# Side-chain swaps in a minibinder designed against an ALFIN-LIKE protein

The target was the PHD finger protein ALFIN-LIKE, from Mesangiospermae.

Target sequence: MDGGAPYNPRTVEEVFRDFKGRRAGLIKALTTDVEEFYQQCDPEKENLCLYGFPSEQWEVNLPAEEVPPELPEPALGINFARDGMQEKDWLSLVAVHSDVWLLSVAFYFGARFGFDKTDSEGLGMIFNSLSLI

Starting binder sequence: MESLDELEEEFFREYYEFKRAFEELAEKLKRSKGNKGKSKKERQRIITELQARFASYLQRLAQLFLEAESDEERKLILRIAAVFIRSYRRIARQ

Here is the predicted structure of the unmutated complex.
């Protein structure tokens, strides 16, 4: 990530690509990699968030130290609820939070770019593809 | 133009109702501060409710965006969503 390409999309096409990558990462965490994801969300640790990246990777980590952070943050403290419910119910809860985070990132980019008719239609396609995990 | 003003007024009314509920929960969260066992469980319940309300409202805004018939409506929805997200981030970090 440090010294990688900038992640500041400026067109609707770039926003859609960013969205798809983050979504793919989150899907991996909740499906293919679910056992590792579950283990990393230790209820005894501090607040943890699930992140998806444009590179189609996921990460469990502390929230950003910067206040305010540049991007909207995922739900804080998903690990605190892990052992208080059945695994399938917890994963569904995390999936809902992850979709909400993807929406907030998409809204964030959409609001920054001086939205015109073409951008409006492209952003609608993003929201239409939020058939959740 | 007048219908746009009416739409904006309706959306901000819903925002203020959401904000009031959020601030009430945030105040309860401050009172339950600490690592006591009972207080920790109450904090988690409050945080879960905040997150659920935020999720519900943001998903409603996304649906309204899909149903909007004009770019002015879509732009308004984006503005309201930005205010929502900023307000949620400020409160949730408490």
């Amino acid at each position: 990530m440090d010294g990688g390409a900038p992640y500041n999309p400026r067109t609707v096409e770039e926003v859609f690509r960013d969205f798809k990558g983050r979504r793919a990462g989150l899907i991996k965490a909740l499906t293919t990699d679910v056992e590792e994801f579950y283990q990393q969300c230790d209820p005894e640790k501090e607040n943890l968030c699930l992140y998806g990246f444009p590179s189609e990777q996921w990460e469990v980590n502390l929230p950003a130290e910067e206040v305010p952070p540049e991007l909207p943050e995922p739900a804080l403290g998903i690990n605190f609820a892990r052992d208080g419910m059945q695994e399938k119910d917890w994963l569904s809860l995390v999936a809902v939070h992850s979709d909400v985070w993807l929406l907030s990132v998409a809204f964030y980019f959409g609001a920054r770019f001086g939205f015109d008719k073409t951008d409006s239609e492209g952003l609608g396609m993003i929201f239409n593809s939020l058939s959740l995990i | 133009m007048e219908s746009l003003d009416e739409l904006e007024e309706e959306f901000f009314r819903e925002y203020y109702e959401f904000k009031r509920a959020f601030e009430e929960l945030a105040e309860k969260l401050k009172r339950s501060k600490g690592n006591k066992g009972k207080s920790k469980k109450e904090r988690q319940r409050i945080i879960t409710e905040l997150q659920a309300r935020f999720a519900s409202y943001l998903q409603r805004l996304a649906q309204l965006f899909l149903e909007a018939e004009s770019d002015e409506e879509r732009k308004l929805i984006l503005r309201i969503a930005a205010v929502f997200i900023r307000s949620y981030r400020r409160i949730a970090r408490q």

All structures and binding effects described here came from computed models of the complex, not from measurement.

## Trial 1: Q44M and F65D

Both swaps lay in the binder's second helix, where Q44 rested on target F80, and F65 on target S120, L123, G124 and F127. The variant was predicted to bind far worse than the starting design, which remained the current lead. It could not be placed reliably on the target. A charged aspartate probably suited the largely nonpolar patch poorly, although Q44M may have contributed.

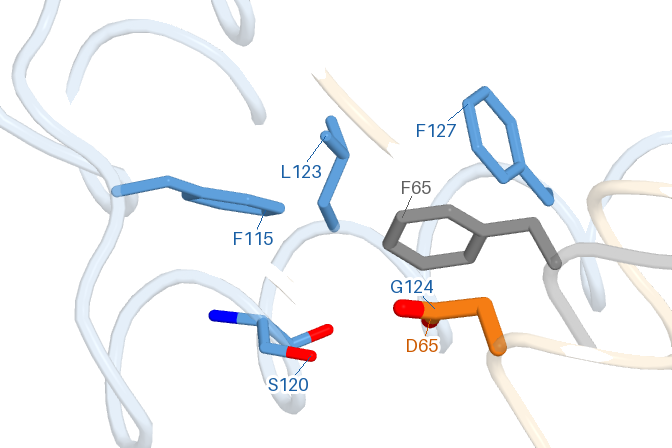
F65D laid onto the earlier pose near target S120, L123, G124 and F127, with the old side chain gray, the new one orange and target residues blue. Only one of the repeated predictions is pictured each time, with dashes for its possible hydrogen bonds; only those that persist from model to model count as bonds in the text.

## Trial 2: Q59N, F65N and D71N

Besides F65, this trial replaced binder Q59, which grazed target V100 and L103, and D71, which hydrogen-bonded to the backbone of target K117. Predicted binding came out weaker than for the current lead. Again no dependable pose emerged, suggesting that even an uncharged polar residue could not replace the ring at 65, though the three swaps were not separated.

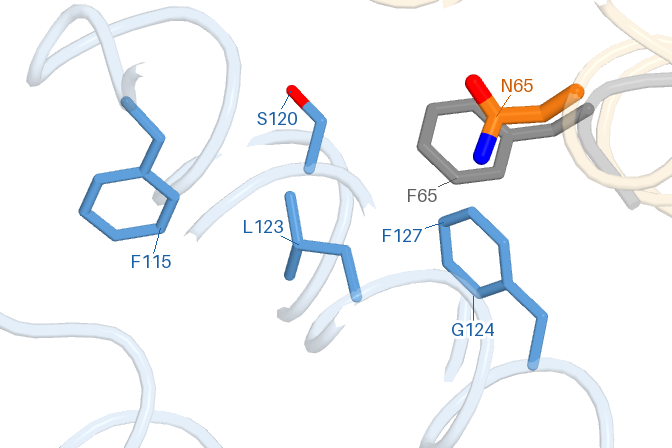
F65N beside target S120, L123, G124 and F127.

## Trial 3: F65V

Valine alone replaced the binder ring lying against target L123 and F127. Modelling placed the variant far below the current lead. Its position on the target was uncertain. Since valine is nonpolar but short, hydrophobicity alone seemed insufficient here without the reach and flat surface of a ring.

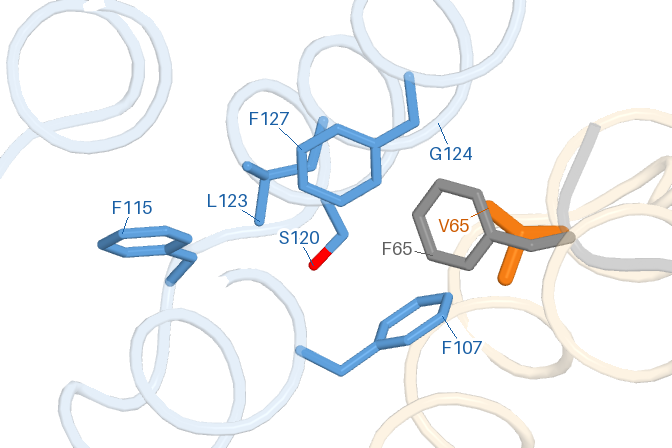
F65V near target F107, L123, G124 and F127.

## Trial 4: F65Y and L78I

F65 was swapped together with L78, a third-helix binder residue touching target F107, G110 and L123. With both swaps in place, the target was predicted to be better engaged, and the variant became the current lead. Y65 kept the ring's contacts and added a hydrogen bond to the backbone of target S120, while I78 exchanged target L123 for A111. An aromatic ring with a satisfied hydroxyl was a plausible explanation, but I78 could share the credit.

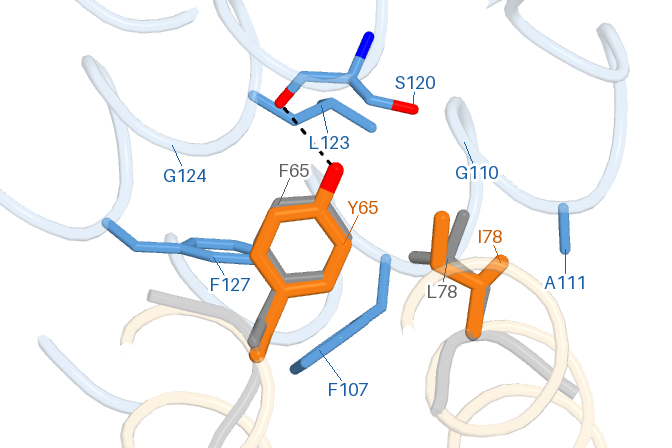
F65Y and L78I with target F107, A111, S120, L123 and F127.

## Trial 5: A55R, L61M and R93K

Binder A55 touched target V100, L61 touched F107, and R93 bonded to the A64 backbone and formed a salt bridge with E73. The swaps greatly weakened predicted binding. R55 reached target V96, M61 retained F107, and K93 kept only the salt bridge. Despite gains elsewhere, binder Q44 lost target F80, and Q51 lost its hydrogen bond to the backbone of target L76. A long, charged arginine among valines may have displaced that end of the helix.

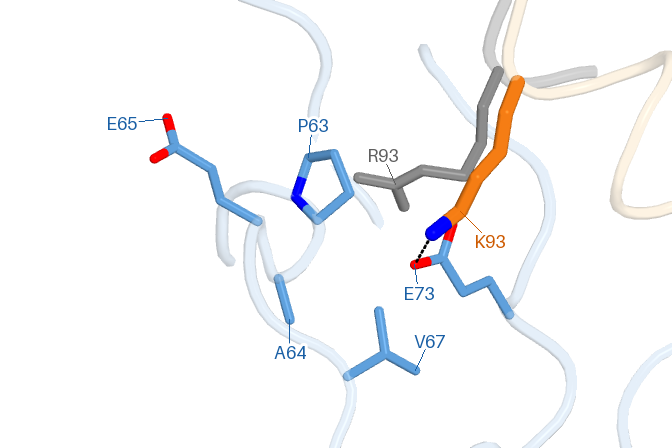
R93K near target A64, V67 and E73.

## Trial 6: F54Y, A55I and R89S

Binder F54 and A55 both lay against target V100, while R89 hydrogen-bonded to the backbone of target P69 and L71. Predicted affinity showed no real departure from the current lead, which was retained. Y54 and I55 kept V100, and I55 added V96. S89 merely brushed target P68, but binder R93 gained contacts with E66 and V67 in the same loop, so gains and losses may have cancelled.

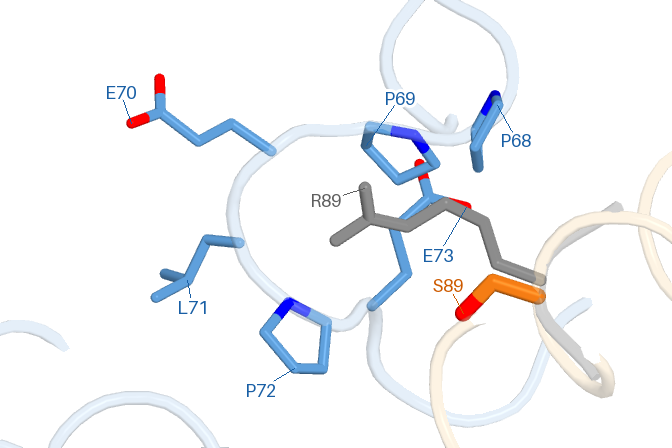
R89S beside target P68, P69 and L71.

## Trial 7: D71E

This swap lengthened a binder acid resting against target K117. The variant was predicted to bind about as well as the current lead and was not kept. E71 retained K117 and added a hydrogen bond to target S120, which perhaps offered little over hydrogen bonding to water.

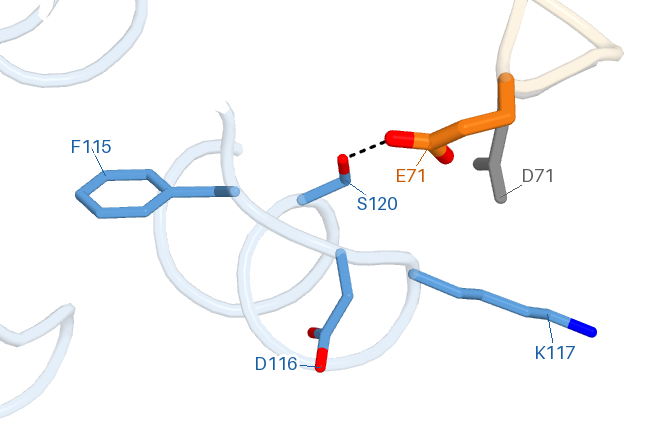
D71E near target K117 and S120.

## Trial 8: A82M

A82, in the binder's third helix, only just reached target A111. With methionine there, predicted binding came out stronger, making this the current lead. M82 packed against target F107, Y108 and A111, and binder R89 gained contact with target P68. The long, flexible, nonpolar side chain probably filled space beside the aromatic rings that alanine had left empty.

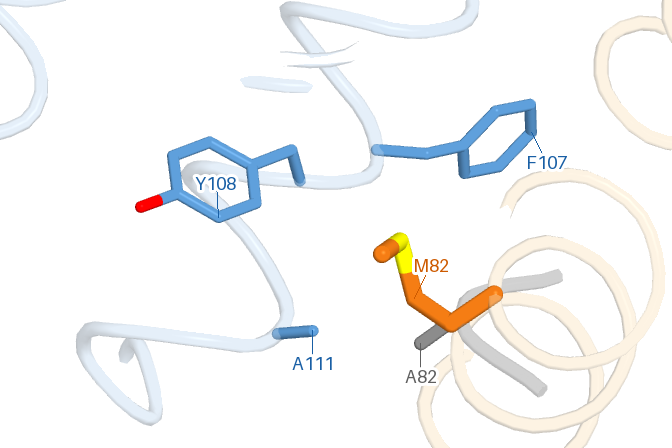
A82M with target F107, Y108 and A111.

## Trial 9: L4F, L66N and R89E

Binder L4, in the first helix, had no persistent target contact. L66 touched target G124, F127 and N128, and R89 lay against P68 and P69, bonding to the latter's backbone. Modelling placed the variant above the current lead, and all three swaps were carried forward.

F4 stayed clear of the target, while N66 hydrogen-bonded to target N128 and E89 to the E73 backbone. Binder R93 lost its salt bridge, but R86 now packed against target P68 and bonded to the backbone of P69 and E70. This rearranged polar network may explain the gain, though no swap was isolated.

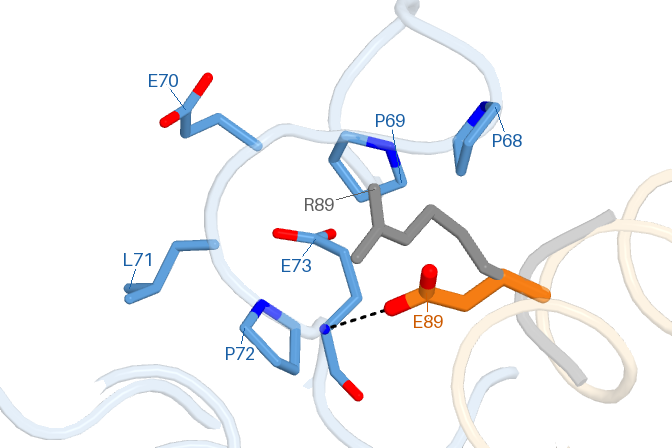
R89E beside target P68, P69, E70 and E73.

## Trial 10: Y88I and R90F

Binder Y88 lightly touched target A75 and L76, and R90 grazed V67. With these swaps in place, modelled engagement was far poorer than for the current lead. I88 met target V100, F90 found no lasting partner, and binder L61 lost target F107. The binder may have shifted, but the contacts did not explain so large a decline.

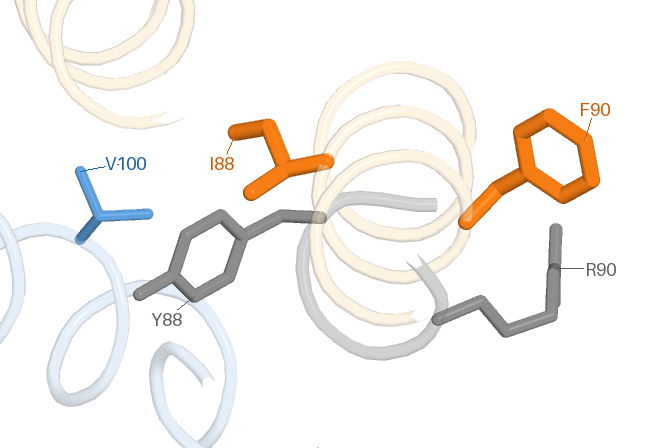
Y88I and R90F with target V100, the old binder laid onto the new pose.

## Trial 11: Q44K and L58I

Binder Q44 rested on target F80, and L58 on V100 and F107. The swaps had essentially no effect on predicted binding and were not retained. K44 kept F80, while I58 kept both partners and added target L103. Each replacement apparently offered a nonpolar surface comparable to the original.

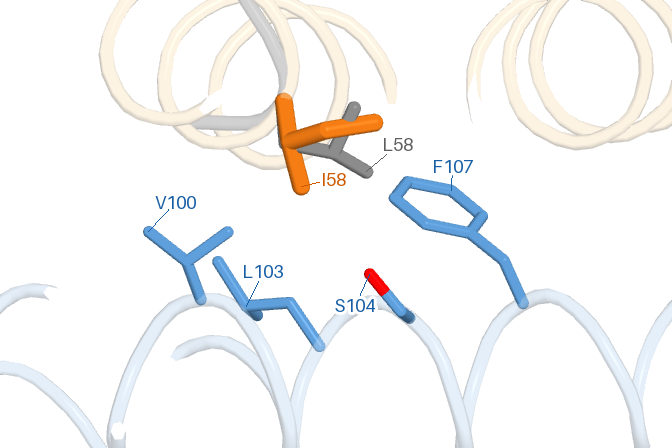
L58I among target V100, L103 and F107.

## Trial 12: Q51F and N66S

Binder Q51 hydrogen-bonded to the backbone of target L76, and N66 to target N128. Predicted affinity declined from that of the current lead. S66 kept the N128 bond and added one to the G124 backbone. F51 packed against target V96, H97 and V100, while binder L58 and Q59 lost V100. The ring had probably sacrificed a useful hydrogen bond while crowding its neighbours.

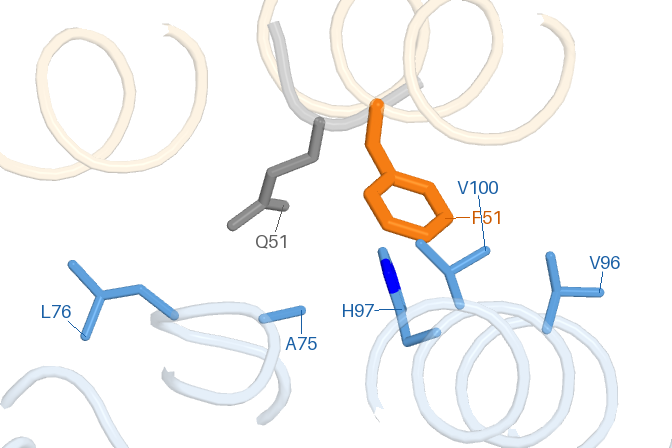
Q51F near target L76, V96, H97 and V100.

## Trial 13: A62I and R74W

Binder A62 sat against target L103 and F127, whereas R74 scarcely reached S120. The variant was predicted to bind far worse than the current lead. W74 met target S120 and E121, I62 moved to V100, and binder A55, Q59 and L61 lost contacts. Isoleucine may have been too bulky for alanine's niche, although tryptophan could also have forced the shift.

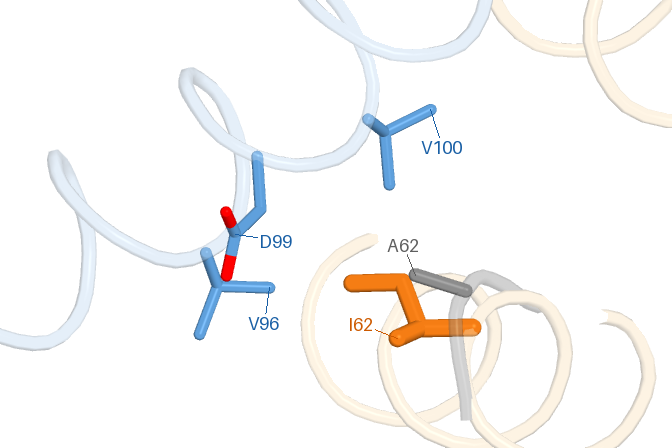
A62I near target V96, D99 and V100, the old binder laid onto the new pose.

## Trial 14: Q59F, R74E and I85V

Binder Q59 lay against target V100, R74 grazed S120, and I85 packed against P72 and S104. With these swaps, predicted binding came out far weaker than for the current lead. No trustworthy pose was obtained, leaving added bulk at 59, reversed charge at 74 and reduced packing at 85 all possible causes.

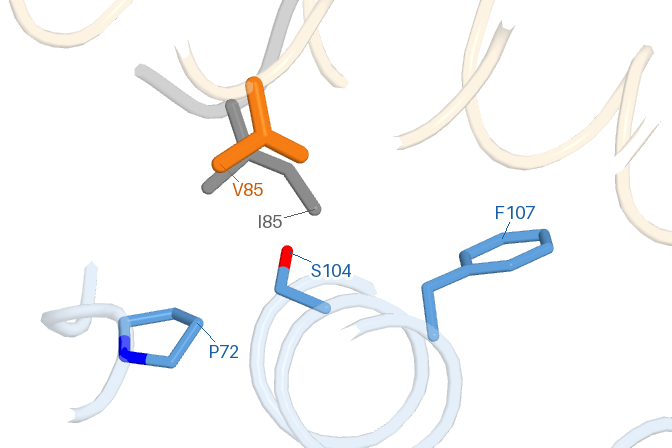
I85V laid onto the earlier pose near target P72, S104 and F107.

## Trial 15: F54N and E89N

Binder F54 covered target V100, and E89 touched P69 and bonded to the E73 backbone. Modelling placed the variant far below the current lead. N54 hardly reached V100, which binder L58 also lost. N89 bonded to the backbone of target P69 and L71, while binder R86 lost its P68 contact and P69 bond. Both uncovering the valine and competing with R86 could have been costly.

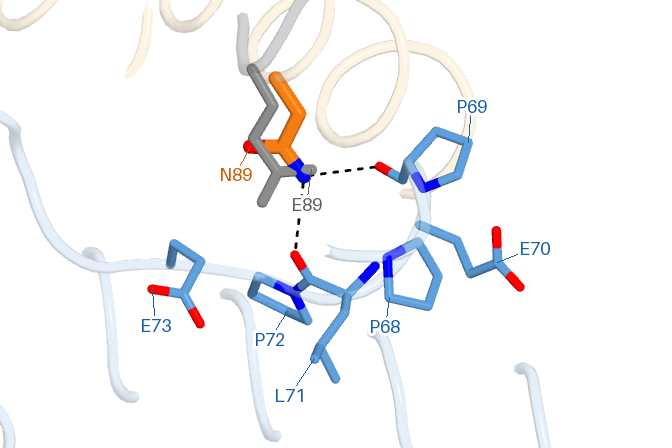
E89N beside target P69, L71 and E73.

## Trial 16: Q51I, D71E and E89H

Binder Q51 and E89 bonded to the backbone of target L76 and E73, respectively, while D71 skimmed K117 and S120. With the swaps in place, the target was predicted to be less well engaged than by the current lead. H89 kept the E73 bond and E71 touched target F115. I51 packed against target A75, H97 and V100, but binder F54, L58 and Q59 all lost V100. The resemblance to trial 12 suggested that nonpolar replacements at 51 disturbed this region.

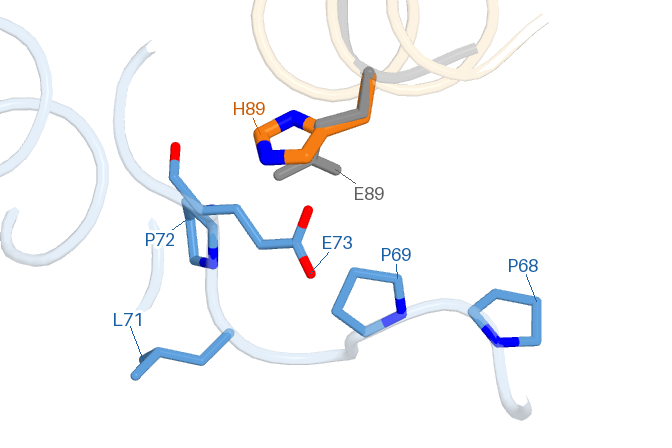
E89H beside target P69, P72 and E73.

## The final design and what the target favored

The best design came from trial 9 and carried L4F, F65Y, L66N, L78I, A82M and R89E. It was predicted to bind far better than the starting design, with a confidently modelled interface.

Final binder sequence: MESFDELEEEFFREYYEFKRAFEELAEKLKRSKGNKGKSKKERQRIITELQARFASYLQRLAQLYNEAESDEERKLIIRIAMVFIRSYERIARQ

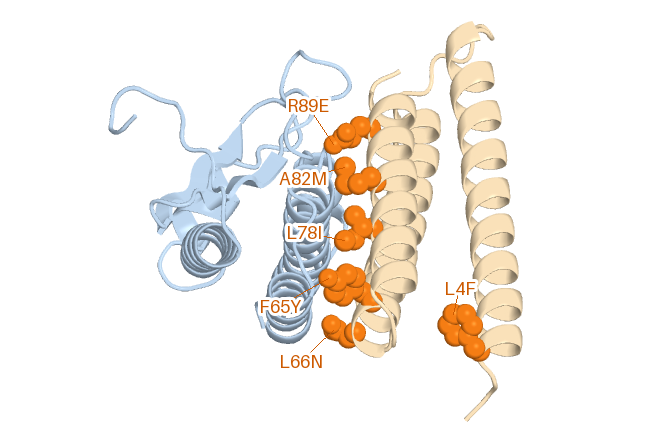
The final complex, with the target pale blue, the binder pale orange and side chains differing from the start as orange spheres.

The predictions favored a nonpolar core on the binder's second and third helices. Binder L58, L61, I78, A81 and M82 surrounded target F107, with methionine at 82 the only gain traced to a single swap. Position 65 called for an aromatic ring against target L123, G124 and F127, and the best design used tyrosine, which also bonded to S120. Target V100 was covered by an aromatic residue at 54 together with A55, L58 and Q59, while I85 packed against target P72 and S104.

Around this core, the models favored polar side chains with defined partners: binder Q51 for the target L76 backbone, N66 for N128, and R86, E89 and R93 for the backbone of the target loop from A64 to E73. Conservative swaps at 58 and 71 appeared tolerated.

The predictions argued most clearly against small or nonaromatic residues at 65. With less certainty, because the swaps came in groups, they also disfavored nonpolar residues at 51, asparagine at 54, arginine at 55, added bulk at 62, and the paired replacement of Y88 and R90.